Mutations in an antibody Fv modelled against a carboxypeptidase family protein

The target, a carboxypeptidase family protein from Alphaproteobacteria, has the sequence: MIRPALVLLLLGLSAGITQAQSPSATISGELSYPSDHIPQDLRICAISLLTREGICTSRKTRRGRVTRYELKVPPGSYHVHATTAEWDGPPAYYSEFVTCGLDIKCPSHKPIAVTVKAGERRDGVHPGDWYAN

The starting Fv, with its heavy chain (HC) and light chain (LC) each numbered sequentially, is: VH: QVQLVQSGAEVKKPGASVKVSCKASGYTSSVALLTWVRQAPGQGLEWMGWIALLNSITNYAQRLQGRVTMTTDTSTSTAYMELRSLRSDDTAVYYCAREEVVLPGRNKDGDDPWGQGTLVTVSS VL: DIQMTQSPSSLSASVGDRVTITCRASQSIDGYVNWYQQKPGKAPKLLISADFILQSGVPSRFSGSGSGTDFTLTISSLQPDDFATYYCQQVYRRPRTFGQGTKLEIK

In silico complex, binder last:
């Protein structure tokens, strides 16, 4: 298969095409909410630490009592959070509170940076910290 | 086993306020929502709102916005619902209920206990 | 607000009967419906949560089904303990409204 490796870009085609072909990474995890169900409108966003742009999805895959999400993002570093319209508090980040176990004894709500490389699949990113002040 | 115990029945005049308490006993998770629901005599259930126990984030039914305040006191494991400017059609049994929490890792905080209910009668 | 219209308002049935109770939402709510049982003088008890998940300790004769706007609670073989009032509740968005209830009585 011929890959226009370089492609000697005989056309001066716009740079937009090359950006669209950049290898992506995948961030995924389980969803949670302080209720007996995950709100239908819950939205998961990866916010780039470099550009501040968000890549979001509301697509959820449910299997029994477990609900998951998946995001395709460019390589980079992100904070990941969830929001829903019925929640008037801060977004629920993937944070130190989550990795500590979502327990009142956990001391920190600091968001955790998720750094991904091209082609990487990073699971276990759970935007479940609904409990920050 | 978590139990929710509510304060006793109250009789109020129109224009007064009422504050109903809901105390948790036994083990309880601070990451749950506590929901308030009322039921007028011979009528169905009406959702009033909820409070997140750990950080006091609230969500009220729009019909009650401005008249209702939900609070929590984590030191006593007690939640409160205050309804102001009472009218005769606020006569109801008021229930608190803790919702089952959806958590990663598949462990659950338990069932969805309800309080026994608190009758509030508003009459002149 | 999303209105939940429950039917019938009352129903008489015998032990062993198959009973169905329906609930219609004023707009699509997917599977975001809860079902509760309430006996006189008691608090409601959650039977089935969103996406028709049977709650722990609830007998398997209870089941939920439906899609879009139309939802059904089924009791496959009625037992004496099942005579109560049943409520649906939408949990799609606030306010999380209840249906008016269905009183299930012994025939």
């Amino acid at each position: 298969m011929i890959r226009p490796a370089l492609v000697l870009l005989l056309l001066g085609l716009s740079a937009g095409i090359t950006q669209a072909q950049s290898p992506s990474a995948t961030i995924s995890g389980e969803l949670s909410y302080p209720s007996d169900h995950i709100p239908q409108d819950l939205r998961i966003c990866a916010i780039s630490l470099l550009t501040r742009e968000g890549i979001c999805t509301s697509r959820k895959t449910r299997r029994g009592r477990v609900t998951r999400y998946e995001l395709k993002v460019p390589p980079g570093s992100y904070h990941v959070h969830a929001t829903t319209a019925e929640w008037d508090g801060p977004p629920a980040y993937y944070s130190e509170f989550v990795t500590c176990g979502l327990d009142i004894k956990c001391p920190s709500h600091k968001p955790i940076a998720v750094t991904v490389k091209a082609g990487e699949r990073r699971d276990g990113v759970h935007p479940g910290d609904w409990y920050a002040n | 086993q978590v139990q929710l115990v509510q304060s006793g029945a109250e009789v109020k005049k129109p224009g007064a306020s009422v504050k109903v308490s809901c105390k948790a006993s036994g083990y309880t998770s601070s990451v749950a929502l506590l929901t308030w629901v009322r039921q007028a005599p011979g009528q169905g259930l009406e959702w009033m709102g909820w409070i997140a126990l750990l950080n006091s984030i609230t969500n009220y039914a729009q019909r009650l916005q401005g008249r209702v305040t939900m609070t929590t006191d984590t030191s006593t494991s007690t939640a409160y619902m205050e309804l102001r400017s009472l009218r005769s059609d606020d006569t109801a049994v008021y229930y608190c209920a803790r919702e089952e929490v959806v958590l990663p890792g598949r462990n659950k905080d338990g069932d969805d206990p309800w309080g026994q209910g608190t009758l509030v009668t508003v009459s002149s | 607000d999303i209105q939940m219209t429950q039917s019938p308002s009352s129903l008489s049935a015998s032990v062993g009967d198959r009973v169905t109770i329906t609930c219609r939402a004023s707009q699509s709510i997917d599977g975001y419906v809860n079902w509760y049982q309430q006996k006189p003088g008691k608090a409601p008890k959650l039977l089935i949560s969103a996406d028709f998940i049977l709650q722990s300790g609830v007998p398997s004769r209870f089941s939920g089904s439906g899609s879009g706007t139309d939802f059904t609670l089924t009791i496959s073989s009625l037992q004496p303990d099942d005579f109560a009032t049943y409520y649906c509740q939408q949990v799609y968005r606030r306010p999380r409204t209840f249906g008016q209830g269905t009183k299930l009585e012994i025939k």

All structures here are predicted, and every binding outcome is computed from their interfaces rather than measured.

The first variant changes HC valine 102 to glutamate in CDR-H3, where the valine only grazes the target's Arg65. With this mutation, predicted binding goes down, and the baseline stands. The glutamate also just brushes Arg65, so it may bring a charge to the interface without a compensating salt bridge.

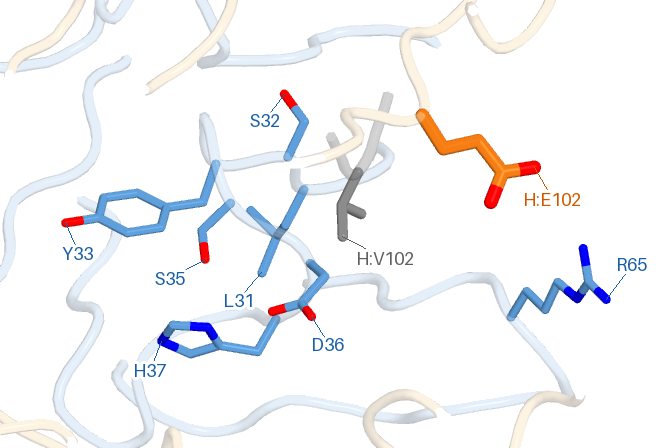
HC valine 102 to glutamate near target Ser35, Asp36, His37 and Arg65, with the old side chain gray, the new one orange and target residues blue. The close-ups each come from a single predicted structure, whose polar contacts are dashed; the text follows the consensus of the predictions, so the two can differ.

The next variant pairs HC valine 31 to alanine with LC isoleucine 53 to leucine. The valine, in CDR-H1, rests against target Tyr131 and hydrogen-bonds to it through its own backbone; the isoleucine, in CDR-L2, touches target Arg65. All told, the variant is predicted to bind more weakly and is set aside. Both new residues keep their neighbors, but alanine loses the hydrogen bond. That loss is a plausible cause, although the mutations cannot be separated.

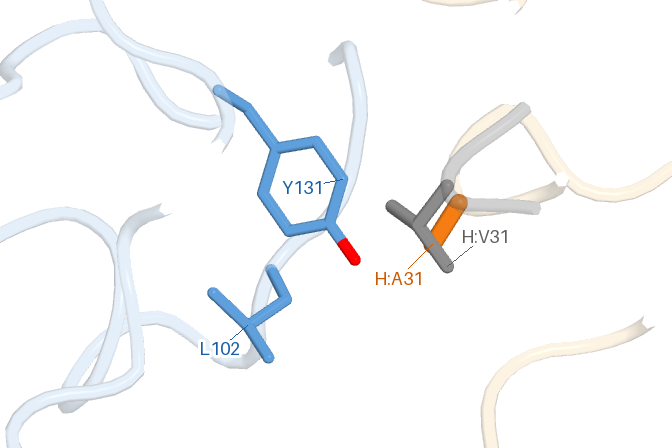
HC valine 31 to alanine, with target Leu102 and Tyr131.

In CDR-H2, HC asparagine 55 to tryptophan replaces a residue that lies against target Tyr131 and hydrogen-bonds to the backbone of Trp130 and Ala132. The mutation is expected to lower affinity sharply and is dropped. The complex can no longer be modelled with confidence, so the new contacts are unknown. A bulky indole probably cannot reproduce the small amide's close fit to the target backbone.

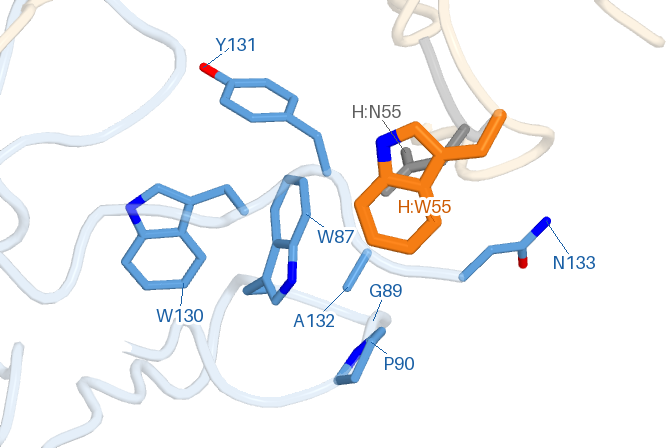
HC asparagine 55 to tryptophan, with target Trp87, Trp130, Tyr131 and Ala132.

LC isoleucine 53 to aspartate is then combined with LC arginine 96 to tryptophan. The isoleucine touches target Arg65, and the arginine, in CDR-L3, forms a salt bridge with target Glu86. When both are made, modelled binding falls, leaving the baseline unchanged. The aspartate gains salt bridges to target Arg62 and Arg65, the tryptophan meets His37, and LC Arg94 comes against Glu86. Losing the Glu86 salt bridge may outweigh these gains, though either mutation could be responsible.

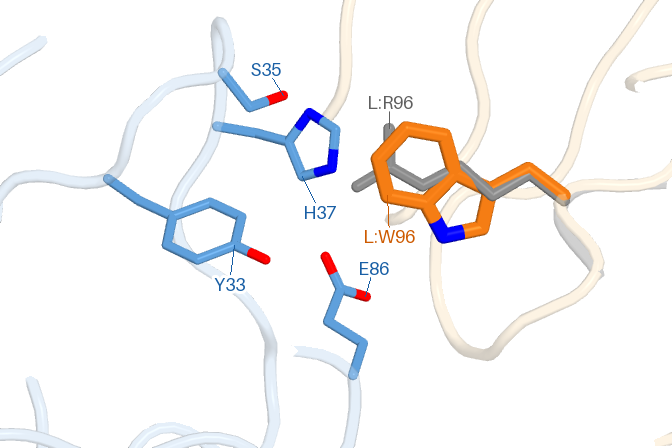
LC arginine 96 to tryptophan, with target Tyr33, Ser35, His37 and Glu86.

HC valine 31 to serine alters, on its own, the residue that contacts and hydrogen-bonds to target Tyr131. This variant is predicted to bind far more weakly and is discarded. Serine still touches the tyrosine but, like alanine, loses the backbone hydrogen bond. A larger nonpolar side chain may be needed to seat the backbone for that bond.

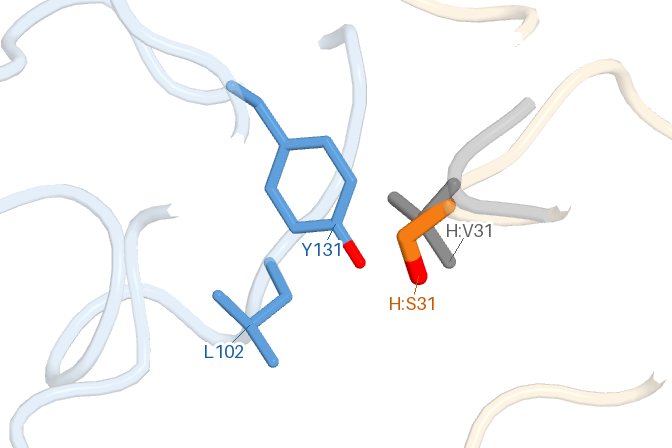
HC valine 31 to serine, with target Leu102 and Tyr131.

LC valine 91 to isoleucine enlarges a CDR-L3 residue that sits against target His37 and hydrogen-bonds to it through the binder backbone. The mutation is expected to leave affinity about intact, and valine is retained. Isoleucine keeps the nonpolar contact, while the hydrogen bond disappears, as does a salt bridge between LC Arg94 and target Asp88. Neither appears essential.

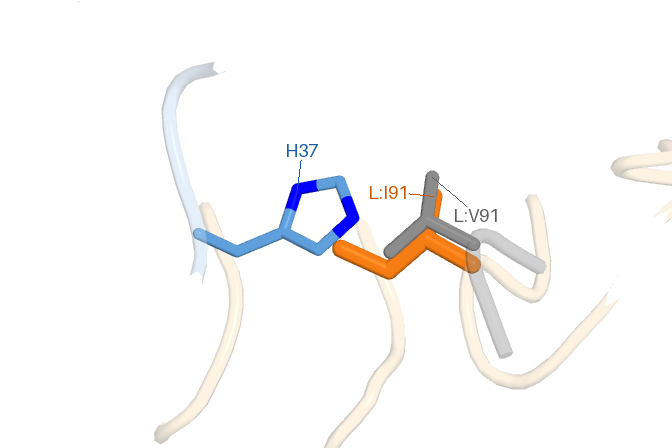
LC valine 91 to isoleucine, with target His37.

HC glutamate 100 to asparagine changes a CDR-H3 residue with no lasting target contact. Predicted binding goes up, and this variant becomes the baseline. The asparagine forms a backbone-to-backbone hydrogen bond with target Asp36, and LC Ala50 now meets His37. Because the new bond uses no side-chain atoms, the likely explanation is that removing a negative charge lets the loop settle beside the acidic Asp36.

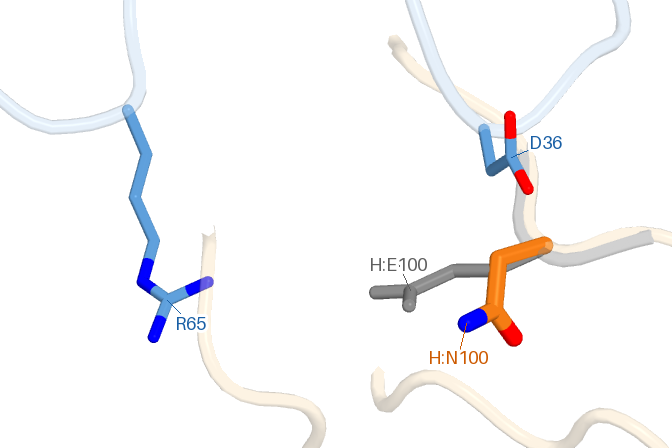
HC glutamate 100 to asparagine, with target Asp36 and Arg65.

On this background, HC valine 31 to leucine again varies the partner of target Tyr131. The variant is predicted to bind more strongly and is carried forward. Leucine preserves the contact and the backbone hydrogen bond and also reaches target Leu102, although HC Leu54 loses touch with Phe97. Together with the serine result, this suggests that the site rewards enough hydrophobic surface to span Tyr131 and Leu102.

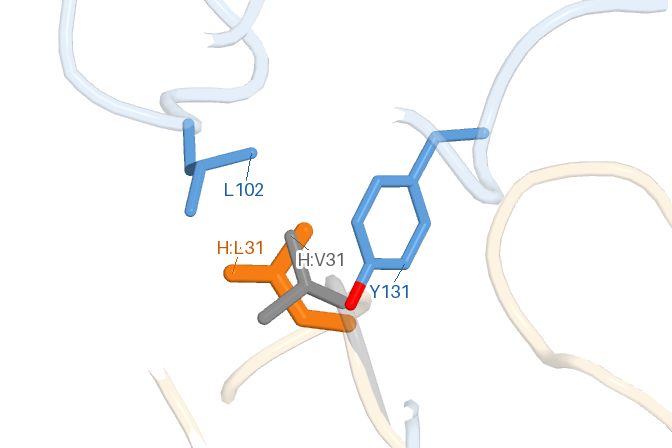
HC valine 31 to leucine, with target Leu102 and Tyr131.

HC isoleucine 57 to valine and HC valine 101 to proline are made together. The isoleucine, in CDR-H2, lies over target Trp87 and Gly89, and the valine, in CDR-H3, against Pro34. The pair is expected to raise affinity, and both enter the baseline. The contacts are unchanged and do not explain the gain. Proline may stiffen the loop, but neither mutation can be credited alone.

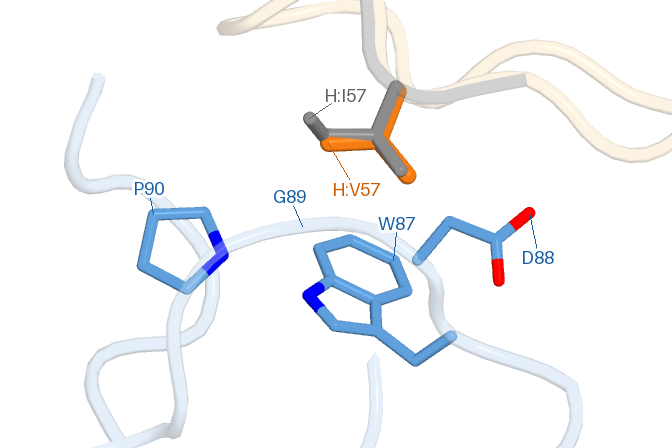
HC isoleucine 57 to valine, with target Trp87 and Gly89.

The next variant combines HC asparagine 55 to arginine with HC proline 101 to isoleucine. The asparagine bonds to the backbone of target Trp130 and Ala132, and the proline touches Pro34. With both mutations, computed binding drops steeply, and neither is kept. Arginine retains the Ala132 bond and adds one to Asn133 but loses Trp130. Isoleucine still meets Pro34, yet HC Leu33 parts from target Ser35 and HC Val102 from His37. As with tryptophan, a large residue at HC position 55 may fit poorly, though removing the proline could also contribute.

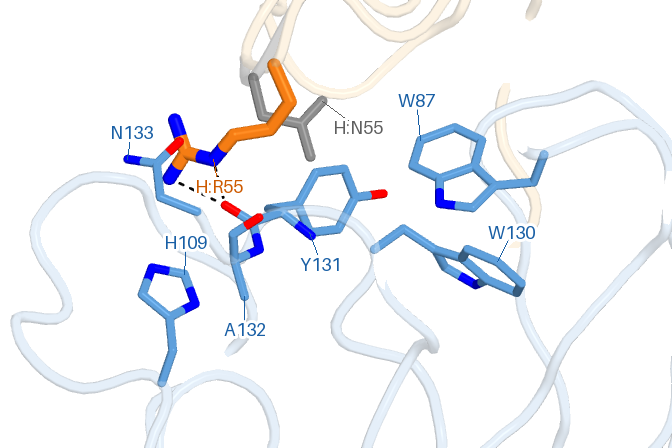
HC asparagine 55 to arginine, with target Trp130, Tyr131, Ala132 and Asn133.

HC glycine 105 to arginine accompanies LC tyrosine 32 to phenylalanine. The backbone of the CDR-H3 glycine hydrogen-bonds to target Glu30, while the CDR-L1 tyrosine lies against His37, Pro39 and Gln40 and bonds to the Ile38 backbone. Overall, the variant is predicted to bind about as well as the baseline, which stays. Arginine keeps the backbone bond, and phenylalanine keeps the ring contacts without the Ile38 bond. The ring may matter more than its hydroxyl, unless the two mutations offset each other.

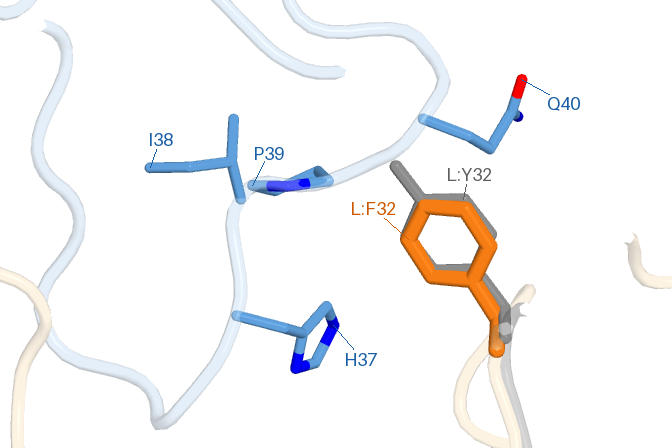
LC tyrosine 32 to phenylalanine, with target His37, Ile38, Pro39 and Gln40.

HC lysine 108 to tyrosine is paired with LC arginine 96 to lysine. In this baseline the CDR-H3 lysine has no persistent target contact, and the arginine pairs with target Glu86. These mutations are expected to raise affinity, and both are adopted. The new lysine preserves the salt bridge, while the tyrosine makes no stable contact, so the source of the gain is unclear. One possibility is relief of repulsion, since HC Lys108 lies near target Arg65 in the starting model.

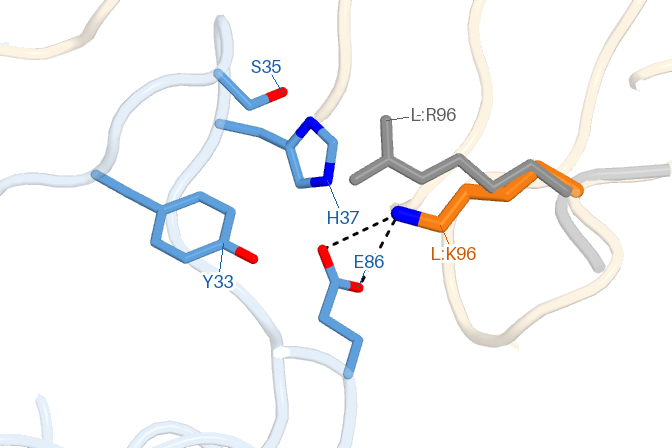
LC arginine 96 to lysine, with target Tyr33, Ser35, His37 and Glu86.

LC tyrosine 92 to glutamine replaces a CDR-L3 ring that leans on target Gln40. Predicted binding stays about level, and tyrosine remains in the baseline. Glutamine makes the same contact, although LC Tyr32 loses a hydrogen bond to the Gln40 backbone. An aromatic ring seems unnecessary beside this polar residue.

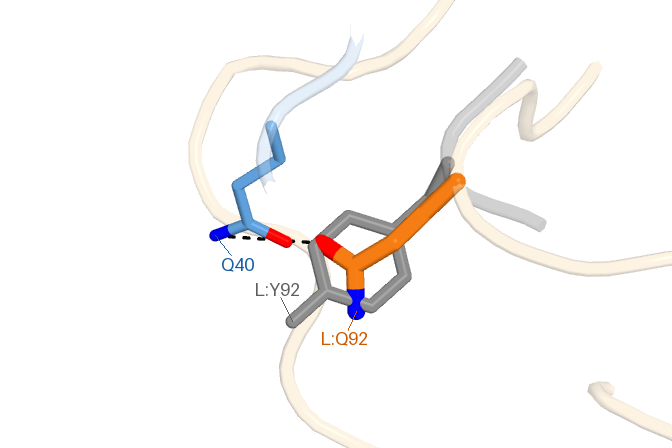
LC tyrosine 92 to glutamine, with target Gln40.

HC leucine 54 to asparagine alters a CDR-H2 residue in contact with target Ile104 and Tyr131. The variant is predicted to bind more weakly and is not retained. Asparagine keeps Tyr131 but loses Ile104, and the light chain loses its Glu86 salt bridge and its bond to the Gln40 backbone. A polar amide is probably a poor match for this hydrophobic patch.

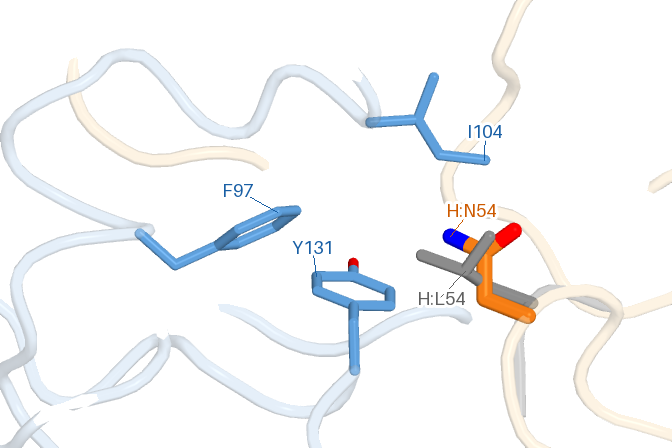
HC leucine 54 to asparagine, with target Phe97, Ile104 and Tyr131.

LC valine 91 to asparagine changes the side chain resting against target His37. The mutation is expected to lower affinity greatly, and the baseline is kept. Asparagine hydrogen-bonds to target Ser35 and Asp36, but the binder shifts position. Although LC Asp30 gains a salt bridge with target Arg62, HC Leu31 and HC Leu33 lose their backbone bonds to Tyr131 and Pro34. Since isoleucine is tolerated here, polarity is the likely problem, with new local bonds forming at the expense of heavy-chain anchors.

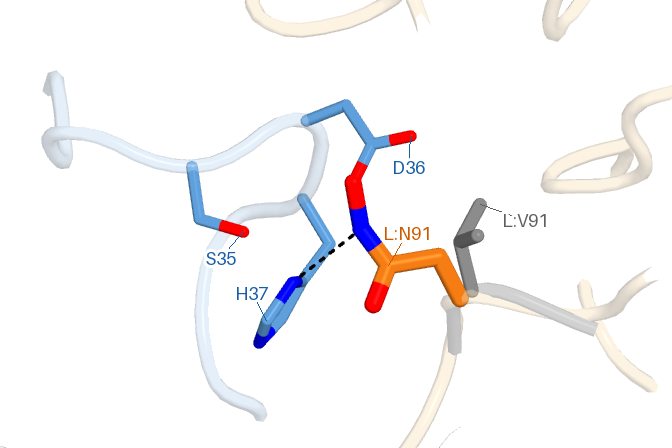
LC valine 91 to asparagine, with target Ser35, Asp36 and His37 and the old binder overlaid on the new pose.

The best design therefore carries HC Leu31, Val57, Asn100, Pro101 and Tyr108 with LC Lys96. It has a confidently modelled interface and is predicted to bind far better than the starting Fv. Its sequence is: VH: QVQLVQSGAEVKKPGASVKVSCKASGYTSSLALLTWVRQAPGQGLEWMGWIALLNSVTNYAQRLQGRVTMTTDTSTSTAYMELRSLRSDDTAVYYCARENPVLPGRNYDGDDPWGQGTLVTVSS VL: DIQMTQSPSSLSASVGDRVTITCRASQSIDGYVNWYQQKPGKAPKLLISADFILQSGVPSRFSGSGSGTDFTLTISSLQPDDFATYYCQQVYRRPKTFGQGTKLEIK

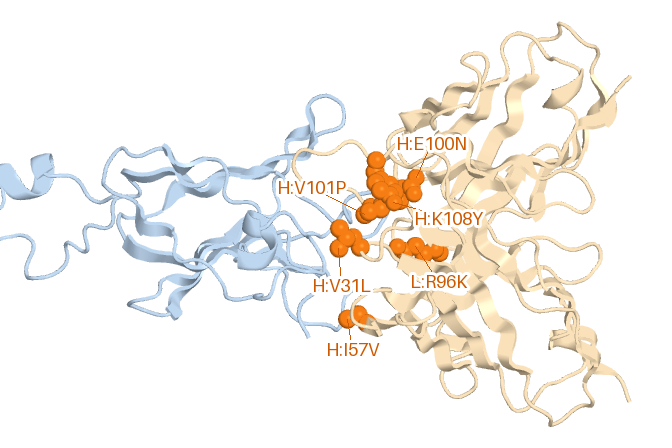
The final complex, with the target pale blue, the binder pale orange and side chains that differ from the start as orange spheres.

Against this target, the predictions favor leucines at HC positions 31 and 54 to cover the hydrophobic surface of Leu102, Ile104 and Tyr131, with a compact asparagine at HC 55 bonding to the adjacent backbone. Target Trp87 is covered by HC Trp50, Ala52 and Val57. Along the target loop from Tyr33 to Gln40, the favored design makes backbone hydrogen bonds through HC Leu33, Asn100 and Val102, the last now lying closely against that loop. It also places a branched nonpolar residue at LC 91 and an aromatic ring at LC 32 against His37. A positive side chain at LC 96 suits target Glu86, and LC Asp51 pairs with Arg62, while LC 92 appears more permissive.

The predictions disfavor small or polar residues at HC 31, bulky ones at HC 55, glutamate at HC 100 or 102, and asparagine at HC 54 or LC 91. Added hydrogen bonds and salt bridges are not expected to help when they come at the cost of the contacts that hold the binder in place.